What ParB's two-sided helical surface asks of an antibody

The surface this binder covers is a mostly helical face of ParB, the chromosome partitioning protein, from Alphaproteobacteria. It mixes small greasy patches with charged side chains and some exposed loop backbone. The binder is an antibody Fv with a heavy chain (HC) and a light chain (LC). Treat every structure and every binding effect here as computed, never measured; whether any of these designs really binds is unknown.

Target, ParB: MMNEVLVRLDEIYVPVKLRKTLDEAEIEKIAESVMAEEAQRPVQVRQGKGRYVLISGLNQLEAVRALGEDTIQALIVQARRT
Starting design, HC then LC: VH: QVQLVQSGAEVKKPGSSVKVSCKASGGFYLDDYISWVRQAPGQGLEWMGWIRLINDKTNYAQKFQGRVIITADESSNTAYMELNSLKSEDTAVYYCAKKDVYDDYPSLFDYHSGLDIWGQGTMVTVSS VL: DIVLTQTPLSLPVSLGDQASISCRSSQSLKYPKGDDNLHWYLQKPGQSPKLLIYKVSNRESGVPDRFSGSGSGTDFTLKISRVEAEDLGVYFCSQNKFFSPRTFGAGTKLELK

Residues are numbered sequentially along each chain shown. In the starting model, HC lies over V16, R19, K20, L22 and E24 of the target, and its third loop also reaches E62. LC covers E28, A31, M35, A66, L67 and E69. Each design below carries its mutations on the working design, which is the best one so far; at first, that is the starting design.

1. Q: Do Y to F at position 31, K to L at position 33 and F to L at position 98, all in LC, bring about stronger predicted binding than the working design?
A: No, binding is predicted to weaken, and the working design stays. Y31 and K33 sit in the first LC loop, F98 in the third. Before the change, Y31 covers target A66 and L67, K33 forms a salt bridge with target E69, and F98 fills a greasy patch from A31 to L67. The new side chains have no reliable modelled placement, so their contacts can't be read. Leucine has no charge to offer E69, which may be part of the loss, but the three mutations come together.

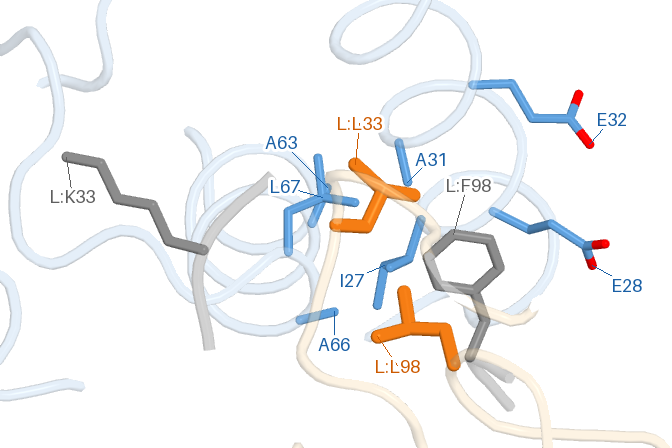
LC K33L and F98L laid onto the earlier design's pose, near target E28, A31, A66 and L67, with the old side chains in gray, the new ones in orange and the target's residues in blue. Here and below, any dashes link polar atoms that lie close in one sampled model; the description keeps to bonds found in a majority of the models.

2. Q: Is predicted binding impaired by Y to N at position 33 and R to K at position 52 in HC, with F to I at position 99 in LC?
A: Yes, it is predicted to be impaired, and the working design is kept. HC Y33 hydrogen-bonds to target E24. The side chain of HC R52 hydrogen-bonds to the backbone of R19 and rests on L22, while LC F99 lies against E24 and I27. None of the replacements settles into a dependable pose. Two aromatic rings are gone, which probably leaves less surface to cover the target, though no single mutation can be blamed.

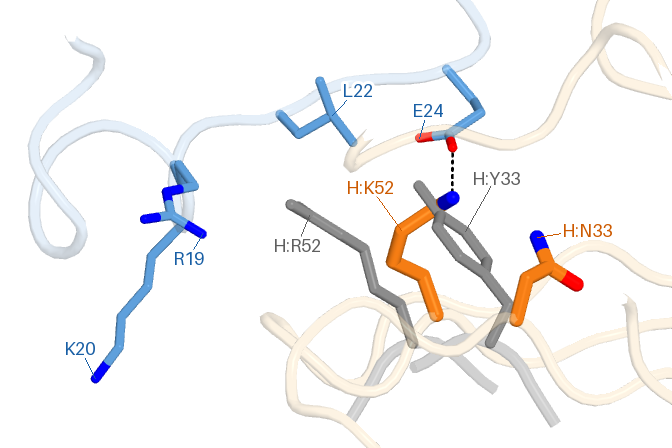
HC R52K and Y33N beside target R19, K20, L22 and E24.

3. Q: I'm worried that V to Q at position 101 and Y to T at position 102 in HC, plus P to G at position 32 in LC, might wreck binding. Should I be?
A: No, they are predicted to enhance it, and this becomes the working design. The two HC residues are in the third loop and have no steady contact with the target before or after. LC P32 leans on target M35 and L67; G32 only grazes them. In exchange, the neighboring LC G34 gains a backbone-to-backbone hydrogen bond with L67. Glycine is more flexible than proline, so the loop may fit more easily, but the trio isn't separated.

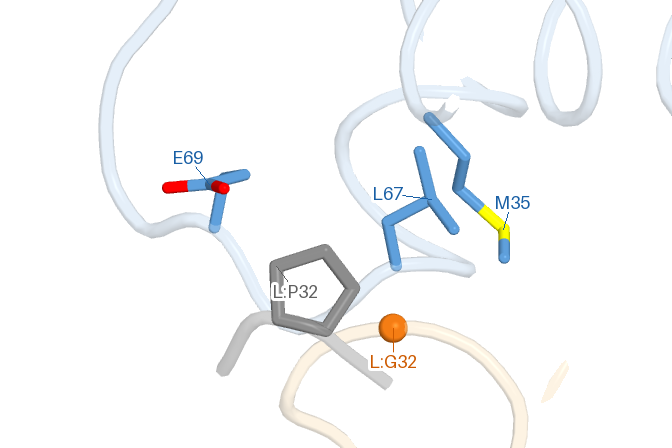
LC P32G near target M35, L67 and E69.

4. Q: Do Y to V at position 33 in HC, G to S at position 32 and F to I at position 98 in LC sacrifice predicted binding strength?
A: Yes, a large share of it is predicted to go, so the working design is unchanged. HC Y33 both hydrogen-bonds to and packs against target E24, and LC F98 covers E28 and A31. G32 merely grazes M35 and L67. No replacement has a confident placement. Valine can't make a side-chain hydrogen bond to E24, a likely contributor, but the other two mutations may matter as much.

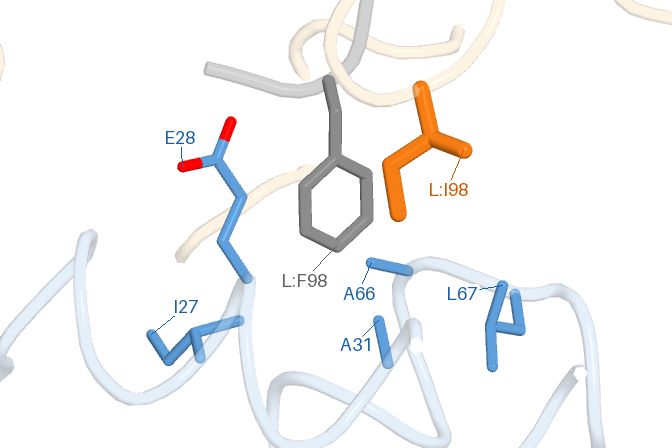
LC F98I near target I27, E28, A31, A66 and L67.

5. Q: Does pairing R to D at position 52 in HC with K to N at position 33 in LC bring about stronger predicted binding than the working design?
A: No, predicted binding weakens greatly, and the pair is dropped. HC R52 holds the backbone of target R19 and lies on L22. LC K33 makes a salt bridge with target E69, along with a backbone-to-backbone hydrogen bond to L67. Neither new residue is placed with confidence. Both mutations remove a positive charge, and at LC 33 that charge faces an acid, so lost charge pairing is a reasonable inference for part of the drop.

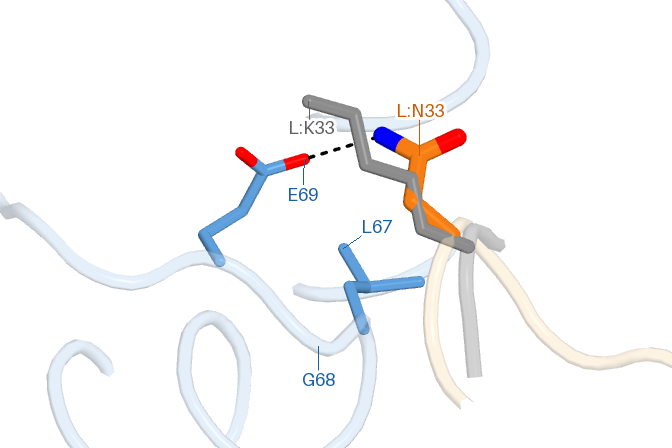
LC K33N near target L67, G68 and E69.

6. Q: Is predicted binding impaired by L to I at position 108 in HC together with G to R at position 34 in LC?
A: Not at all; it is predicted to be enhanced, and both mutations are carried forward. HC L108 packs on target E62. I108 keeps that contact, adds E24, and its backbone now hydrogen-bonds to E62. LC G34 trades its backbone bond with L67 for a side-chain hydrogen bond to the backbone of R65, and R34 also covers A66 and G68. HC R52 moves its hydrogen bond from the backbone of R19 to that of L22. Arginine brings a long polar side chain where glycine has none, which plausibly helps, though the HC mutation may share the credit.

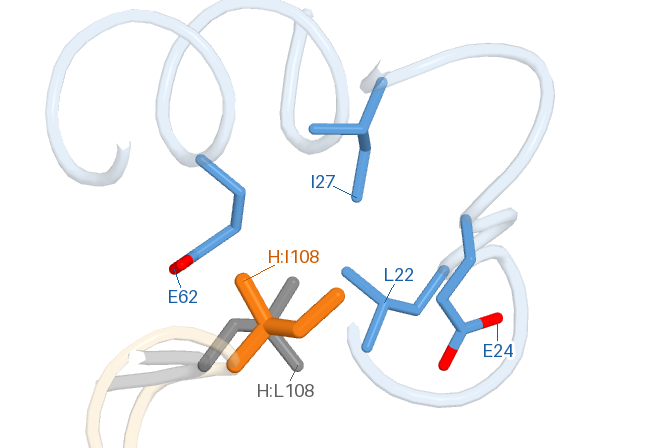
HC L108I near target L22, E24, I27 and E62.

7. Q: I'm worried that L to N at position 30 and D to E at position 31 in HC, with F to L at position 98 in LC, might wreck binding. Should I be?
A: Yes, binding is predicted to worsen, and the working design stays. HC L30 packs on target V16, but N30 finds no steady partner. HC E31 preserves the salt bridge that D31 makes with R19. LC L98 keeps A66 and even adds E28. Polar asparagine is a poor match for greasy V16, so position 30 is a suspect, but other contacts shift too and nothing isolates it.

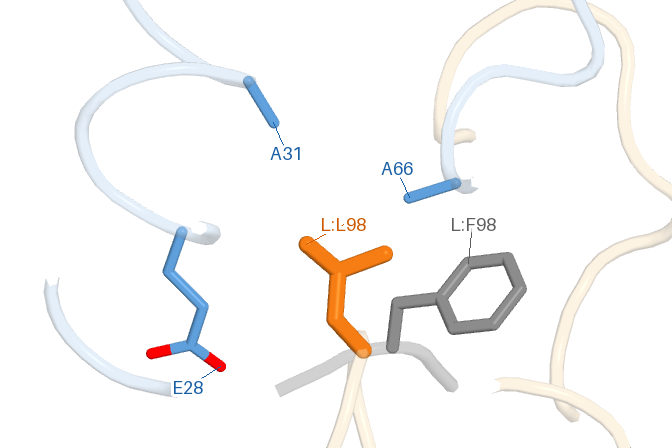
LC F98L near target E28, A31 and A66.

8. Q: Do Y to S at position 29 and H to Q at position 112, both in HC, sacrifice predicted binding strength?
A: No, strength is predicted to be about the same, and the working design is retained. Position 29 is in the first HC loop and 112 in the third, and neither residue steadily touches the target before or after. That fits the flat result. A few contacts appear elsewhere, including HC F109 on target A66, without a predicted gain.

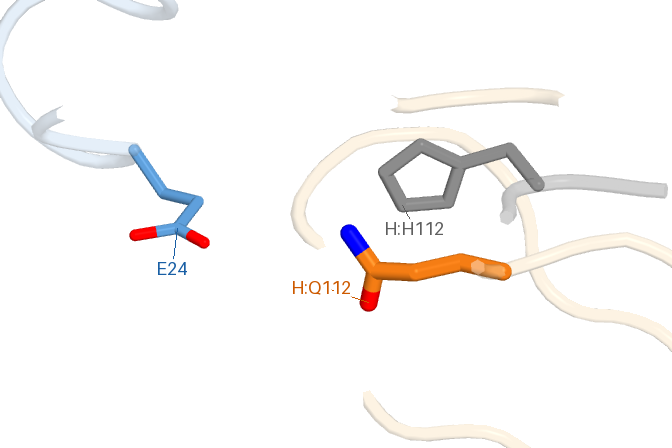
HC H112Q near target E24.

9. Q: Do S to G at position 107 and H to Q at position 112 in HC, with N to E at position 37 in LC, bring about stronger predicted binding than the working design?
A: Yes, stronger binding is predicted, and this is the new working design. HC S107 packs on target R65, while G107 only brushes E62 and R65. Q112 grazes E24, and LC E37 touches nothing steadily. The clearer change is at HC F109, which now packs on I27 and A66. More greasy contact for that aromatic ring may help, but which mutation brings it about can't be told.

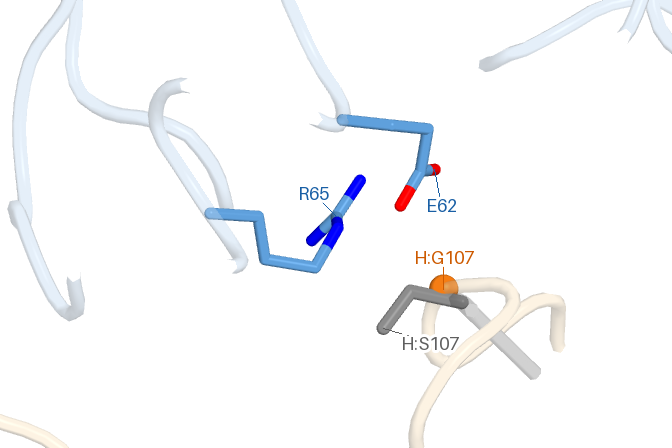
HC S107G near target E62 and R65.

10. Q: Is predicted binding impaired by Y to L at position 111 in HC and F to P at position 98 in LC?
A: No, it is predicted to improve, and the pair joins the working design. HC position 111 has no steady target contact either way. LC F98 packs on target A66, which P98 only skims. LC R34 regains a backbone-to-backbone hydrogen bond with L67, but HC I108 lets go of E24 and HC F109 of I27. With contacts both won and lost, the model doesn't clearly explain the gain.

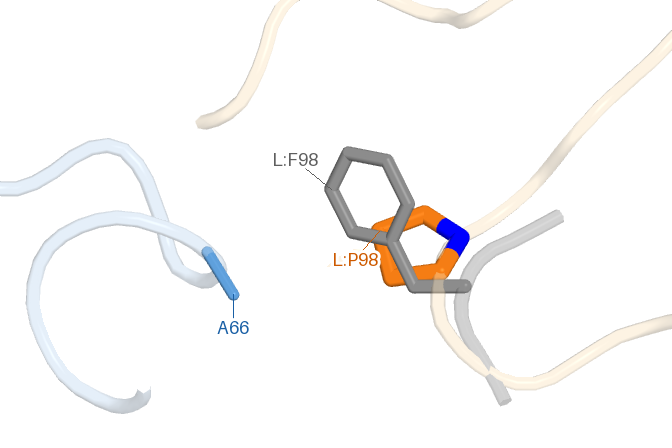
LC F98P near target A66.

11. Q: I'm worried that I to F at position 54 in HC, with Y to F at position 31 and R to G at position 34 in LC, might wreck binding. Should I be?
A: Yes, binding is predicted to worsen, and the mutations are set aside. HC F54 keeps target R19 but swaps K20 for L22. LC F31 retains M35, A66 and L67 and adds A31. G34 keeps its backbone bond to L67 but loses the side-chain hydrogen bond to the backbone of R65, because glycine has no side chain to make it. That is a likely cost, though HC W50 and R52 also lose contacts.

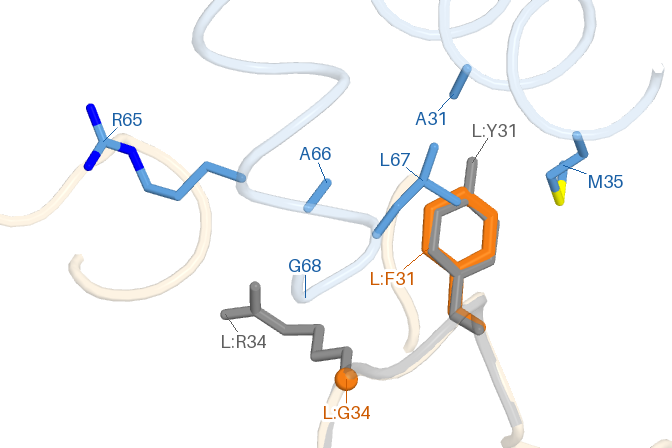
LC Y31F and R34G near target M35, R65, A66 and L67.

12. Q: Do Y to S at position 29, L to I at position 30 and D to E at position 104, all in HC, sacrifice predicted binding strength?
A: No, strength is predicted to hold about level, and the working design remains. S29 is as free of steady contact as Y29. I30 still packs on target V16, and E104 still forms the salt bridge with R51 that D104 makes. Each contacting residue is swapped for one of like character, which probably explains the small effect.

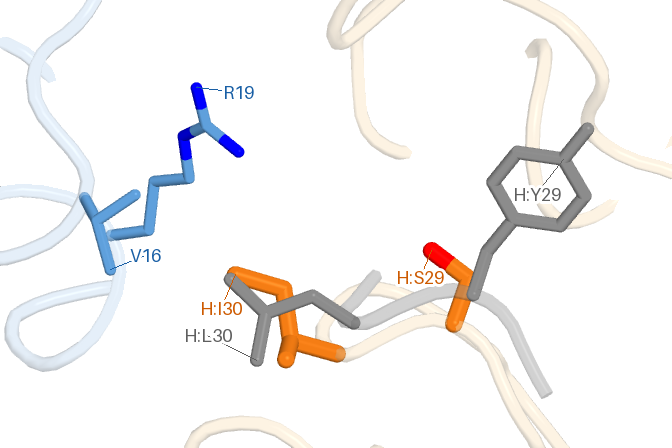
HC L30I and Y29S near target V16 and R19.

13. Q: Do Y to S at position 29 and D to E at position 104 in HC, with D to P at position 35 in LC, bring about stronger predicted binding than the working design?
A: No; predicted binding roughly matches it, so nothing is carried forward. The salt bridge from HC position 104 to target R51 survives, since glutamate has the same negative charge as aspartate. HC 29 and LC 35 have no steady contact before or after, in keeping with the flat result.

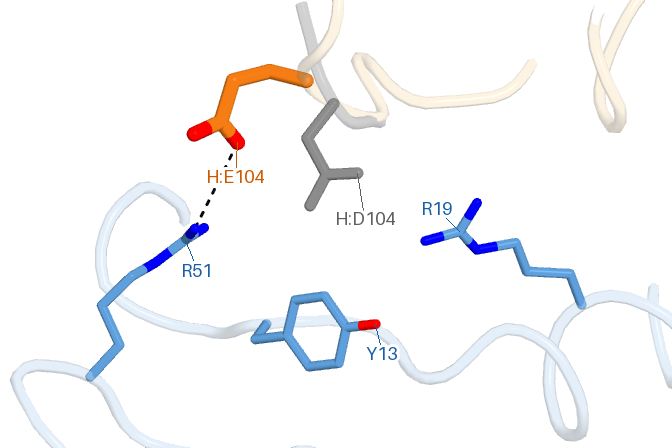
HC D104E near target Y13, R19 and R51.

14. Q: Is predicted binding impaired by L to I at position 30 and G to A at position 114 in HC, with N to S at position 96 in LC?
A: No, it is predicted to be about preserved, and the working design stands. I30 covers target V16 as L30 does, both being greasy side chains of similar size. HC 114 and LC 96 sit in the third loops without steady target contact. LC R34 gains a hydrogen bond to the backbone of A66, with no predicted benefit overall.

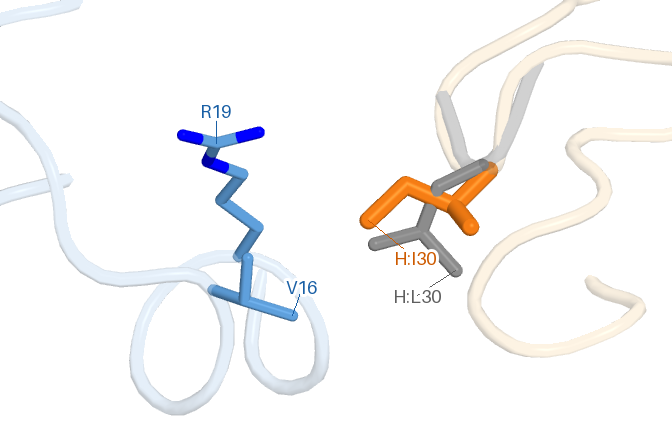
HC L30I near target V16 and R19.

15. Q: I'm worried that Y to F at position 105 in HC and P to R at position 98 in LC might wreck binding. Should I be?
A: Yes, binding is predicted to worsen, and the working design is kept. HC Y105 packs on target V14, R19 and E62 and hydrogen-bonds to E62. F105 keeps the packing but has no hydroxyl, so that hydrogen bond is gone, a probable part of the loss. LC R98 skims A66 just as P98 does. HC I108 and LC R34 also rearrange, so the blame stays shared.

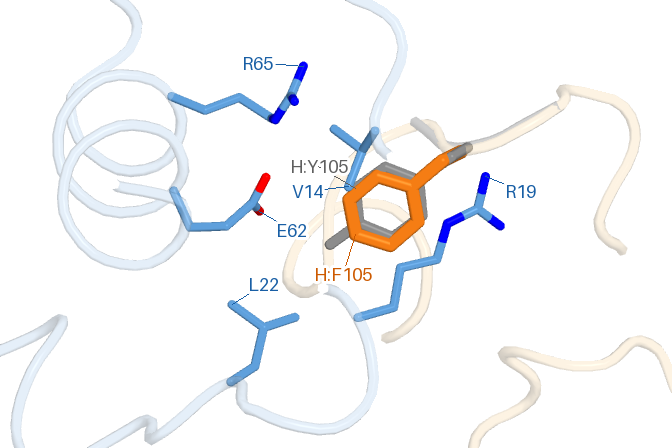
HC Y105F near target V14, R19, E62 and R65.

16. Q: Do D to G at position 103 and D to E at position 104, both in HC, sacrifice predicted binding strength?
A: No, strength is predicted to be about the same, and the working design doesn't change. D103 has no steady partner on the target, and neither does G103. E104 keeps the salt bridge with target R51, so the one charged contact here is intact.

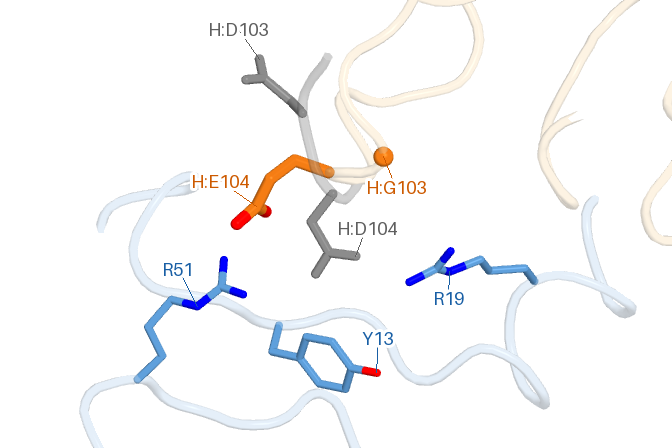
HC D104E and D103G near target Y13, R19 and R51.

The best design overall is the one reached with HC Y111L and LC F98P, and it is predicted to bind far more strongly than the starting design.

Best design, HC then LC: VH: QVQLVQSGAEVKKPGSSVKVSCKASGGFYLDDYISWVRQAPGQGLEWMGWIRLINDKTNYAQKFQGRVIITADESSNTAYMELNSLKSEDTAVYYCAKKDQTDDYPGIFDLQSGLDIWGQGTMVTVSS VL: DIVLTQTPLSLPVSLGDQASISCRSSQSLKYGKRDDELHWYLQKPGQSPKLLIYKVSNRESGVPDRFSGSGSGTDFTLKISRVEAEDLGVYFCSQNKPFSPRTFGAGTKLELK

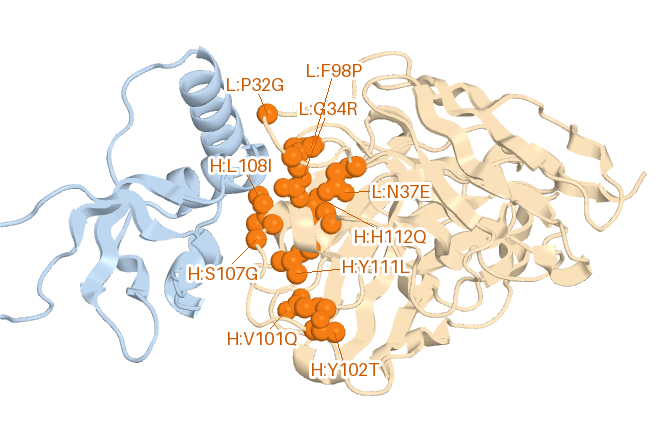
The whole final complex, with the target in pale blue, the binder in pale orange and the side chains that differ from the start as orange spheres.

Q: What does this target want from a binder?
A: On the HC side, the predictions favor a greasy side chain at position 30 against V16, where leucine and isoleucine look interchangeable and asparagine appears only in a weaker design. They favor an acid at 31 for R19 and at 104 for R51; at 104, aspartate and glutamate do equally well. Arginine at 52 reaches L22 and E24, and both designs that replace it fare worse. Tyrosine at 105 offers packing plus a hydrogen bond to E62, and isoleucine at 108 sits well beside it.

On the LC side, lysine at 33 pairs with E69, and its neutral replacements come only in weaker designs. Arginine at 34 suits the backbone of R65: a design that gains it improves, and one that loses it declines. Tyrosine at 31 is the safer choice, since phenylalanine appears only in losing groups, though never alone. Glycine at 32 and proline at 98 belong to improved designs, while leucine, isoleucine and arginine at 98 all come with losses.

What to avoid, then, is stripping charge from residues that face an opposite charge, or putting a polar side chain on V16. Residues without steady contact, such as HC 29 and 103, tolerate change in these models. Most mutations are tested in groups, so these are leanings to test, not rules.